Recognition of a META domain surface by a minibinder

The META domain-containing protein from Hyphomicrobium posed a problem of mixed chemistry. Its site, built mostly from strands and loops, combined small or flexible nonpolar side chains and exposed backbone with a scattering of arginines and lysines. A binder had to cover the nonpolar patches while compensating any polar groups that it cut off from water.

The target sequence was: MRAFEYAAVTTLMALALSGPSASAEEDIQIAGVTWLAEDIGGAGVVDNVASTLVIDAAGRASGSGGCNRFNGMAKIEDAKIAFGPLATSRKMCPPAVMDQERKFLQALERTSSFEIEGTFLRLLGEDGVALLRLVKSE

The starting design, a 75-residue minibinder, was: QYYYGFFPNFGLDDLEDFLRDPEAYRDGLRDYYEDNREDYEGFEDFEEFFDDVKRFFAENEDRFRDFFRRYYRDR

Co-folded model of the target and the binder:
Amino acid sequence: MRAFEYAAVTTLMALALSGPSASAEEDIQIAGVTWLAEDIGGAGVVDNVASTLVIDAAGRASGSGGCNRFNGMAKIEDAKIAFGPLATSRKMCPPAVMDQERKFLQALERTSSFEIEGTFLRLLGEDGVALLRLVKSE
Amino acid sequence: QYYYGFFPNFGLDDLEDFLRDPEAYRDGLRDYYEDNREDYEGFEDFEEFFDDVKRFFAENEDRFRDFFRRYYRDR
């Protein structure tokens, strides 16, 4: 008879495991951190050319593409993220720097989701392919 | 071009209002440009900055509409 009531005890254990732990994982912060690109489309980055991304709590994206600063809107829902059109300043830099900036900004605009593991951020396209790999910059 | 900071809650209505009458925003954008001058070193003066703001919103109107439809209006 006690084994039959085993299910009631199991139910209580399941309820205990369904506590508020889920909200802690969703508090992994993409916002409020300066992210520094380490890889753009599998091609790395140009030495001493920083491509950076900051997303604020209001869903504003900003940073540097390498030569020019940019900003725009970002919409975040769970692990999904999308960027609106990105506005840039109009400075000219050497071709390699301009090329990195173009690729970085295009990768942002193609992003549909993200993953954070430790100090690393990956921005992923619609097919789950990593478009950018970034590291937390302090 | 950090005029997203000028529009604290930029939405589709703001885009449409700006495109209809950009001159209504001139004085506000001038103040914004002057307060953030270091961010706009690539522009010779405010007029060049303002022309670029007008061009940016005009060139990206369809992309803005798609973005707002997909992420702010279908919900």
């Amino acid at each position: 008879m006690r084994a039959f009531e085993y299910a009631a005890v199991t139910t209580l254990m399941a309820l205990a495991l369904s506590g508020p732990s889920a909200s802690a994982e969703e508090d992994i912060q993409i916002a409020g951190v300066t992210w520094l690109a380490e890889d753009i489309g599998g091609a790395g980055v140009v030495d001493n050319v920083a491509s950076t991304l900051v997303i604020d709590a209001a869903g504003r994206a900003s940073g540097s593409g390498g030569c020019n600063r940019f900003n725009g809107m970002a919409k975040i829902e769970d692990a999904k993220i999308a960027f609106g059109p990105l506005a840039t300043s109009r400075k000219m830099c050497p071709p390699a720097v301009m090329d990195q900036e173009r690729k970085f900004l295009q990768a942002l605009e193609r992003t549909s989701s993200f993953e954070i593991e430790g100090t690393f951020l990956r921005l992923l396209g619609e097919d789950g392919v990593a478009l950018l790999r970034l590291v937390k910059s302090e | 071009q950090y005029y997203y900071g000028f529009f604290p809650n930029f939405g589709l209505d703001d885009l449409e209002d700006f495109l209809r009458d950009p001159e209504a925003y001139r004085d506000g954008l001038r103040d914004y440009y002057e307060d953030n001058r270091e961010d706009y070193e690539g522009f010779e003066d405010f007029e060049e900055f303002f022309d670029d703001v007008k061009r940016f919103f005009a060139e990206n109107e369809d992309r803005f509409r798609d973005f707002f439809r997909r992420y702010y209006r279908d919900r």

In this design, the third helix laid F56, F64, F67, F68 and Y71 across a target surface that included M73, K75 and the stretch from A82 to A87. Binder D52 formed a salt bridge with target R90, and binder R63 formed another with target E109, while tyrosines in the N-terminal loop lay against target N71 to M73 and A87. All complexes described here were computer models, and all binding outcomes were predicted from them, not measured. Each candidate was made from the current lead, initially the starting design, and compared with it.

The first candidate, Y2→H + Y4→T + R63→F, had much weaker predicted binding. In the lead, Y2 and Y4 had rested on target N71, Y4 had also hydrogen-bonded to the backbone of target P85, and R63 had paired with target E109. Threonine is much shorter than tyrosine and phenylalanine cannot form a salt bridge, but no reliable complex emerged to show which change mattered.

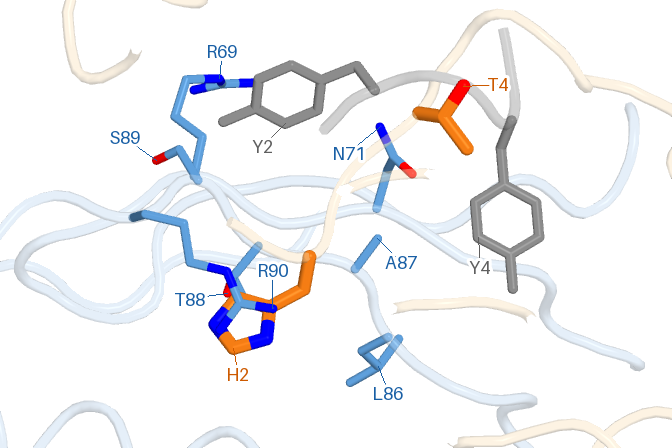
Y2→H and Y4→T are overlaid on the earlier pose near target N71 and L86 to R90, with old side chains gray, new ones orange and target residues blue. Throughout, dashed lines are the polar contacts of just the one model drawn; the discussion ignores those that don't recur across predictions.

With Y4→R + R63→H + R70→Q, predicted binding was weaker. The binder shifted, and R4 found no stable partner in place of the tyrosine's contacts. H63 lay on target G84 and P85 and hydrogen-bonded to the backbone of target F83, while Q70 gained a backbone hydrogen bond with target K75. These additions apparently did not repay the loss of the salt bridge to target E109 and of aromatic packing on target A82.

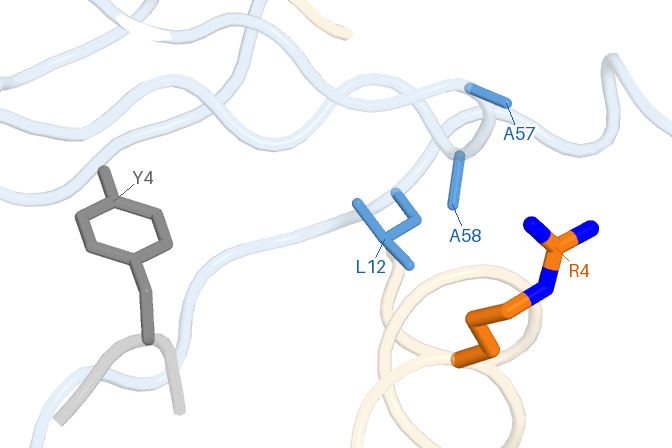
Y4→R is shown near target L12, A57 and A58, with the old binder overlaid on the new pose.

F68→Y + Y71→F also weakened predicted binding. Position 68 stayed against target M73. F71 kept target K75, adding a backbone hydrogen bond, but no longer covered target A82, and binder Y72 lost its hold on the same lysine. Reduced coverage at this end of the helix was a plausible cause, although the substitutions were not tested separately.

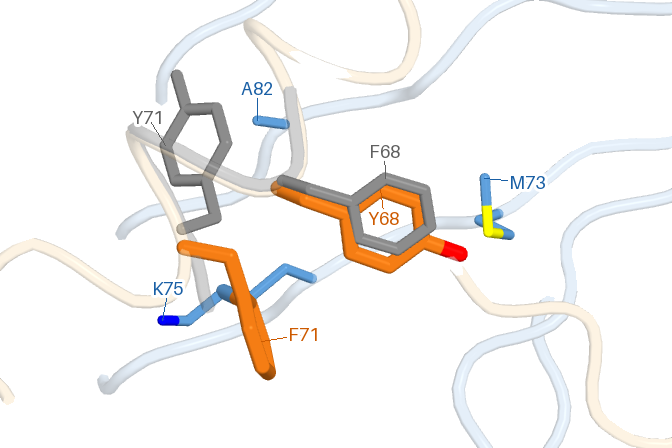
Y71→F and F68→Y are shown with target M73, K75 and A82.

Predicted binding fell sharply with R63→L + Y72→A. Leucine only grazed target P85 and had no charge to offer target E109, while alanine left target K75 without the tyrosine's packing. Both substitutions replaced a long side chain with a shorter, nonpolar one, and the contacts gained elsewhere seemed unable to compensate.

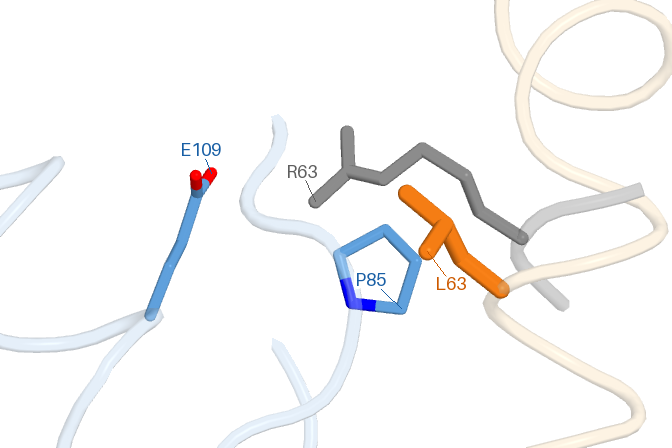
R63→L is shown with target P85 and E109.

Q1→T + F43→L + F68→Y gave stronger predicted binding and became the current lead. The substituted residues changed little in their own contacts: position 1 remained marginal, L43 lay on target R90 as phenylalanine had, and Y68 stayed on target M73. Nearby, however, binder D39 gained a backbone-to-backbone hydrogen bond with target R90, and binder Y40 settled against target S89 and R90. The smaller leucine may have let this segment approach more closely, but no single substitution could be credited.

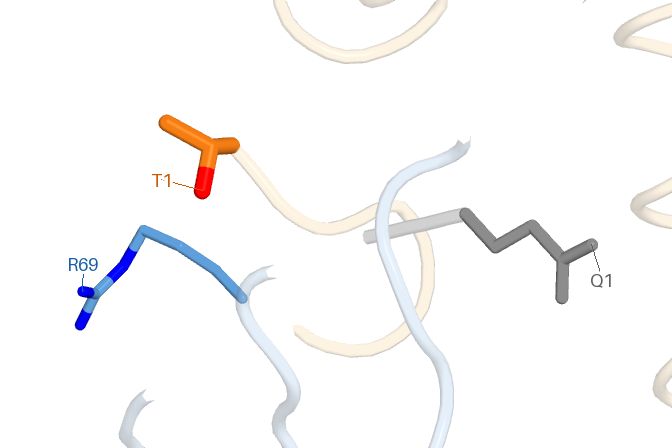
Q1→T is shown near target R69, with the old binder overlaid on the new pose.

For L12→F + F56→Y + N60→H, the prediction was much weaker binding. Binder position 12 made no lasting target contact in either form, and H60 remained on target P85. Y56 kept target L86 and A87 but lost the proline that F56 had covered, and binder Y72 came away from target K75. The added hydroxyl may have displaced the ring from its nonpolar seat.

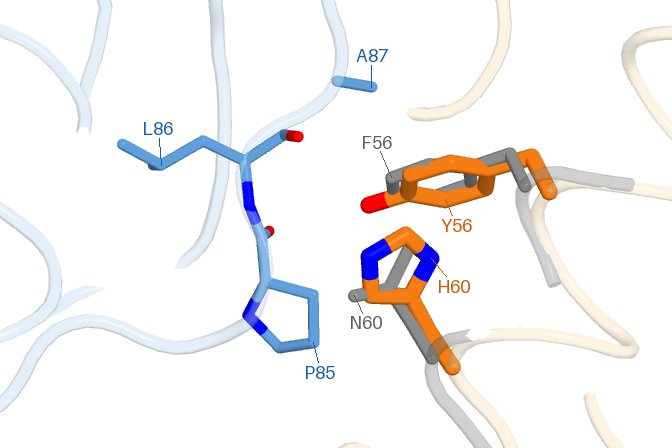
F56→Y and N60→H are shown with target P85, L86 and A87.

Y3→R + Y40→W + F67→M led to far weaker predicted binding, with no dependable pose. Y3 had covered target A87, Y40 had met target S89 and R90, and F67 had spanned target M73 to K75 and A82 to G84. A flexible methionine would be expected to bridge those segments less well than a flat ring, although either companion substitution could also have been responsible.

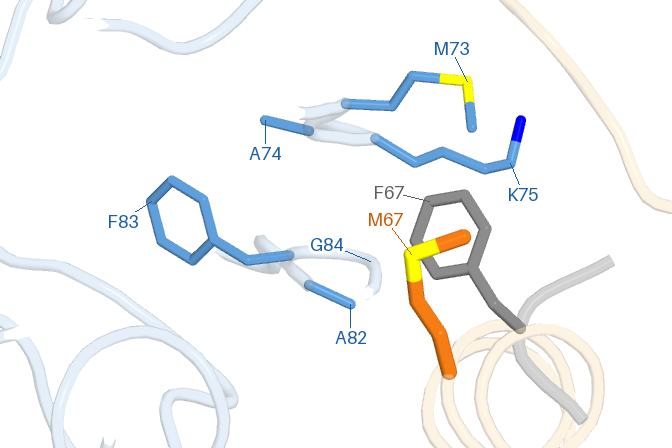
F67→M is shown with target M73 to K75 and A82 to G84.

Y3→D alone made predicted binding weaker. The aspartate lay against target R60 without forming a salt bridge, and the tyrosine's packing on target A87 was gone. Neighboring aromatic residues rearranged, with binder F6 taking over the alanine, while binder Y72 lost target K75. Position 3 therefore seemed better served by a ring than by a small acid, even with an arginine nearby.

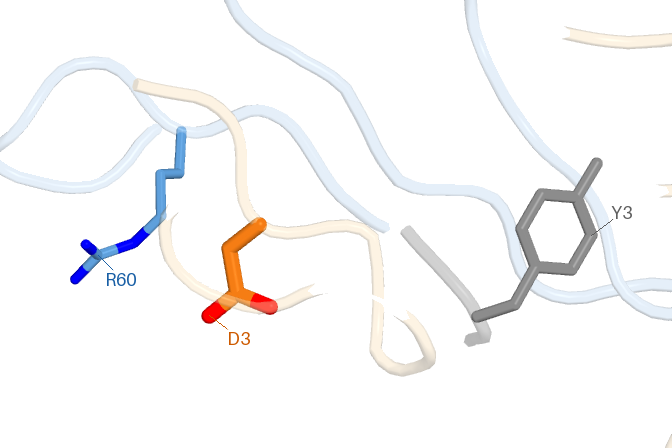
Y3→D is shown with target R60, with the old binder overlaid on the new pose.

D52→N + R63→Y greatly weakened predicted binding. The substitutions neutralized the binder's partners for target R90 and E109, respectively. The complex could not be modeled with confidence, so the loss of these salt bridges was a likely explanation rather than a demonstrated one.

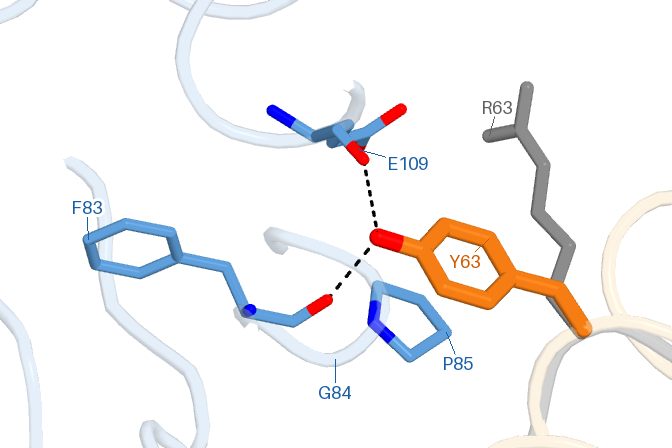
R63→Y is shown with target F83, G84, P85 and E109.

Predicted binding was also much weaker for D52→E + F56→Y. Glutamate preserved the salt bridge with target R90. Y56 again packed on target L86 and A87, but exchanged its packing on target P85 for a hydrogen bond to that residue's backbone, and binder F67 lost target K75. Both candidates carrying Y56 had thus given up the ring's contact with the proline, which suggested that a hydrogen bond was a poor replacement. A cost from the longer acid could not be excluded.

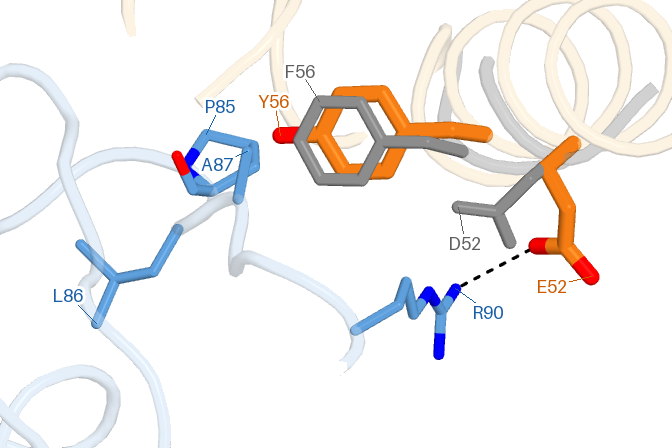
F56→Y and D52→E are shown with target P85, L86, A87 and R90.

The single substitution F56→V produced a large drop in predicted binding and left the pose uncertain. Valine is nonpolar, but it is probably too short to cover target P85, L86 and A87 as phenylalanine had, and it is less favorable in a helix. Together with the tyrosine candidates, this pointed to a need for a large, fully nonpolar side chain.

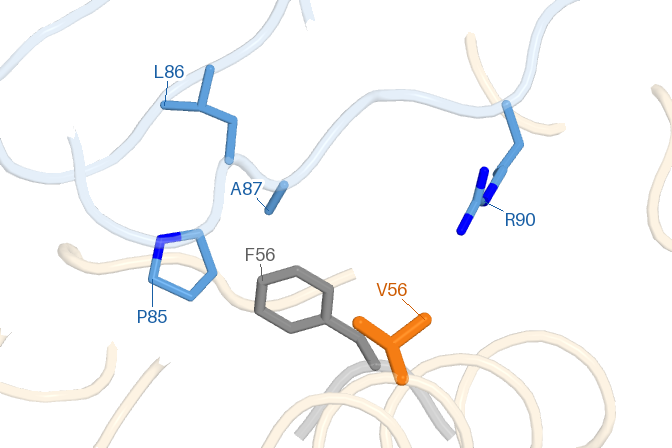
F56→V is overlaid on the earlier pose beside target P85 to A87 and R90.

With D52→R + R63→I, predicted binding was far weaker. No credible complex was obtained. In the lead's geometry, R52 would have faced the like charge of target R90, and I63 could not have paired with target E109, so the result was consistent with a need for complementary charges.

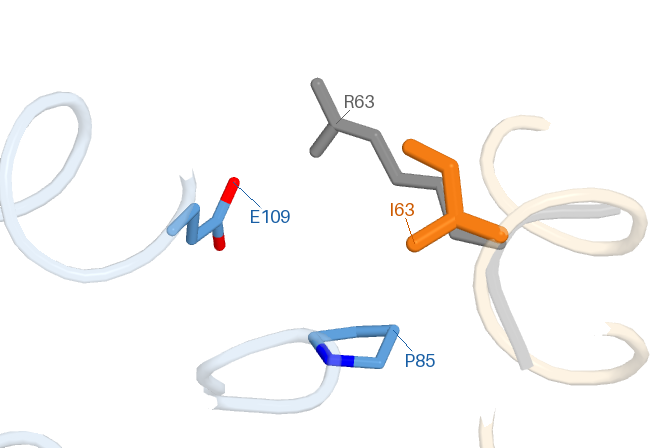
R63→I is overlaid on the earlier pose beside target P85 and E109.

N60→I + F64→I lowered predicted binding substantially. Both isoleucines touched target P85, but I64 did not reach target M73 as the phenylalanine had. Binder F56 also lost the proline, and binder F67 lost target K75. The branched side chains seemed to disturb the fit of the neighboring rings, suggesting that shape mattered here as well as hydrophobicity.

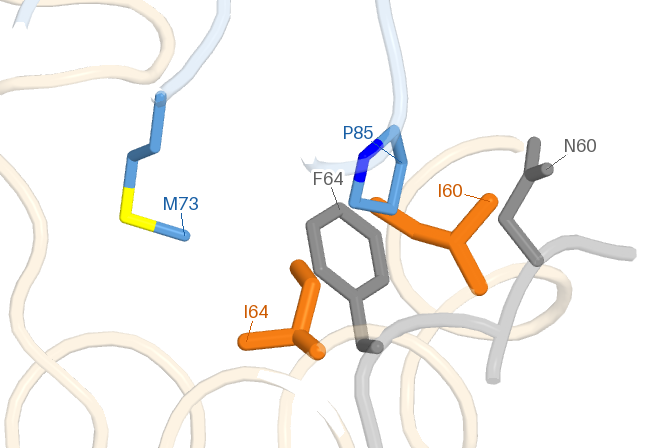
F64→I and N60→I are shown with target M73 and P85.

E41→D strengthened predicted binding, and this candidate became the current lead. Either acid made only glancing contact with target R90, so local interactions did not explain the gain. The visible changes were in the N-terminal loop, where Y2 gained packing on target R60, Y3 hydrogen-bonded to the backbone of target P85, and Y4 left target N71 and G72. The effect may have been indirect, through the conformation of the binder.

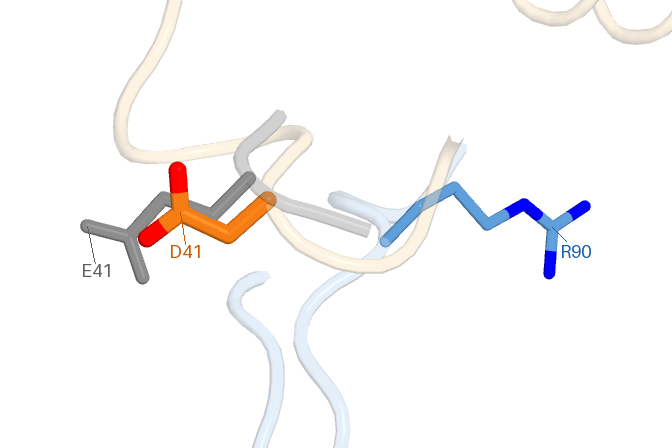
E41→D is shown with target R90.

Y2→D + G42→I resulted in much weaker predicted binding. G42 had made a backbone-to-backbone hydrogen bond with target R90, whereas I42 had no persistent contact. The pose moved, D2 merely brushed target R69 instead of covering R60 and G72, and binder Y3 lost its packing and hydrogen bond. Binder R55 also came close to the like charge of target R90. Glycine permits backbone conformations that isoleucine resists, which could have accounted for the disruption.

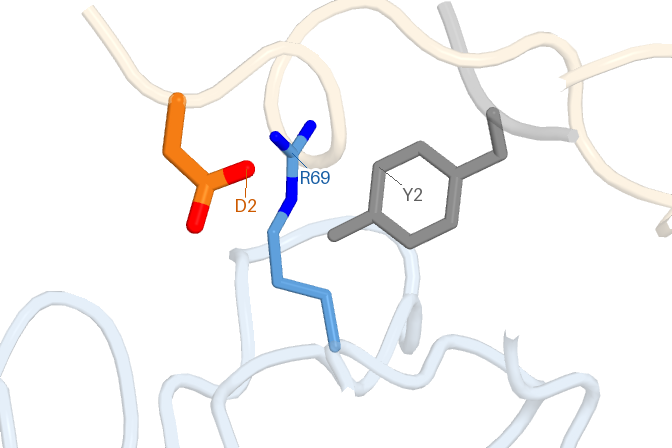
Y2→D is shown near target R69, with the old binder overlaid on the new pose.

Y2→D + Y68→V yielded stronger predicted binding and replaced the current lead. This time D2 formed a salt bridge with target R60 and a backbone hydrogen bond with target N71. Position 68 was only lightly in contact with target M73 before and after, although binder F67 lost target K75. The new ion pair was the most evident source of the gain, but valine's share was not isolated. The contrast with the preceding candidate cast further suspicion on G42→I.

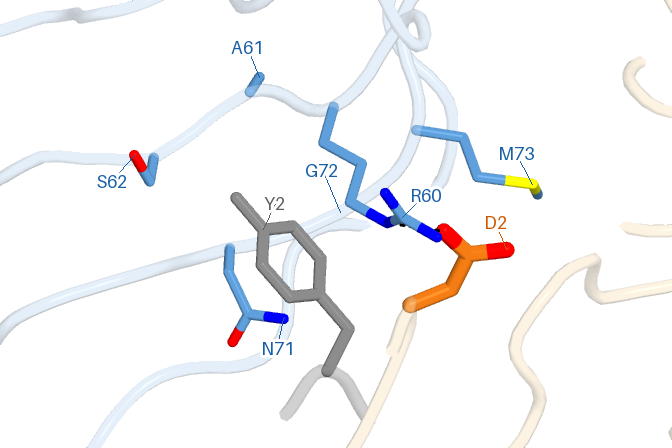
Y2→D is shown with target R60 to S62 and N71 to M73.

Predicted binding became much weaker with T1→P + D52→W + Y72→F. W52 packed on target T88 and R90 but could not keep the salt bridge. F72, lacking a hydroxyl, lost the hydrogen bond to the backbone of target A74 and most of its contact with target K75. P1 stayed peripheral, yet its neighbor D2 lost target R60 and N71, and Y3 traded its hydrogen bond to target P85 for other contacts. Any of these losses could have contributed.

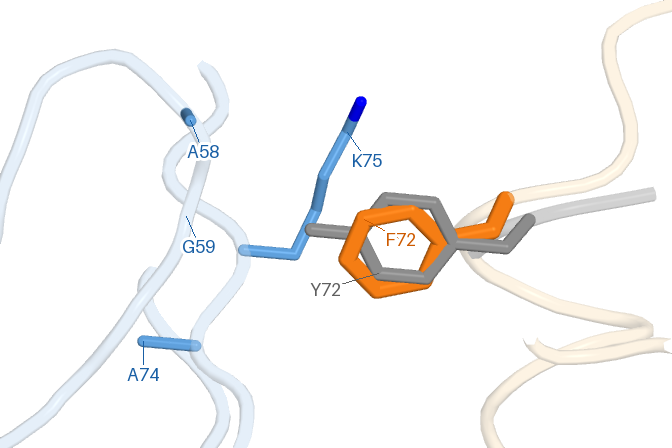
Y72→F is shown with target A58, G59, A74 and K75.

The best design overall was the Y2→D + Y68→V candidate. Relative to the start it carried Q1→T + Y2→D + E41→D + F43→L + F68→V, and its predicted binding was far stronger, with a confidently modeled interface.

Its sequence was: TDYYGFFPNFGLDDLEDFLRDPEAYRDGLRDYYEDNREDYDGLEDFEEFFDDVKRFFAENEDRFRDFVRRYYRDR

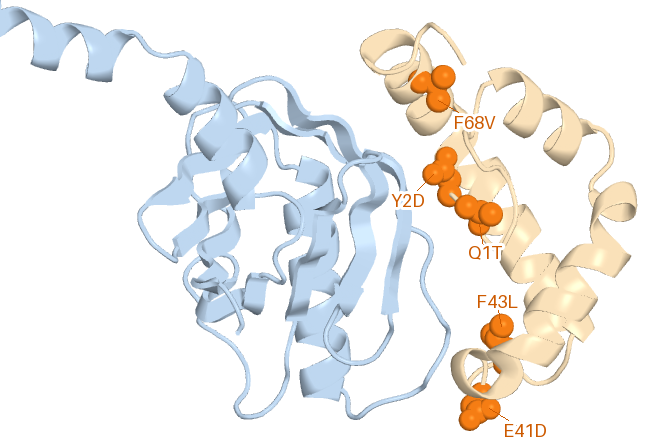
The final complex is shown with the target pale blue, the binder pale orange and side chains that differ from the start as orange spheres.

The predictions favored an aromatic center, with binder F56 on target P85 to A87, F64 across target M73 and P85, and F67 across target M73, A74 and A82 to G84. Tyrosines suited the edges: Y3 on target G72 and A87, Y40 on target S89 and R90, and Y71 and Y72 by target K75. The favored charges paired binder D2 with target R60, D39 with target R69, D52 with target R90, and R63 with target E109. The best model also had D41, G42 and L43 in the loop beside target R90, while position 68 accepted a small nonpolar residue.

The predictions argued against shrinking the central rings, adding a hydroxyl at binder position 56, putting an acid at 3 or a bulky residue at 42, and removing the charges at 52 and 63. Only the preferences at positions 3, 41 and 56 rested on single substitutions; the rest were inferred from combined changes and modeled contacts.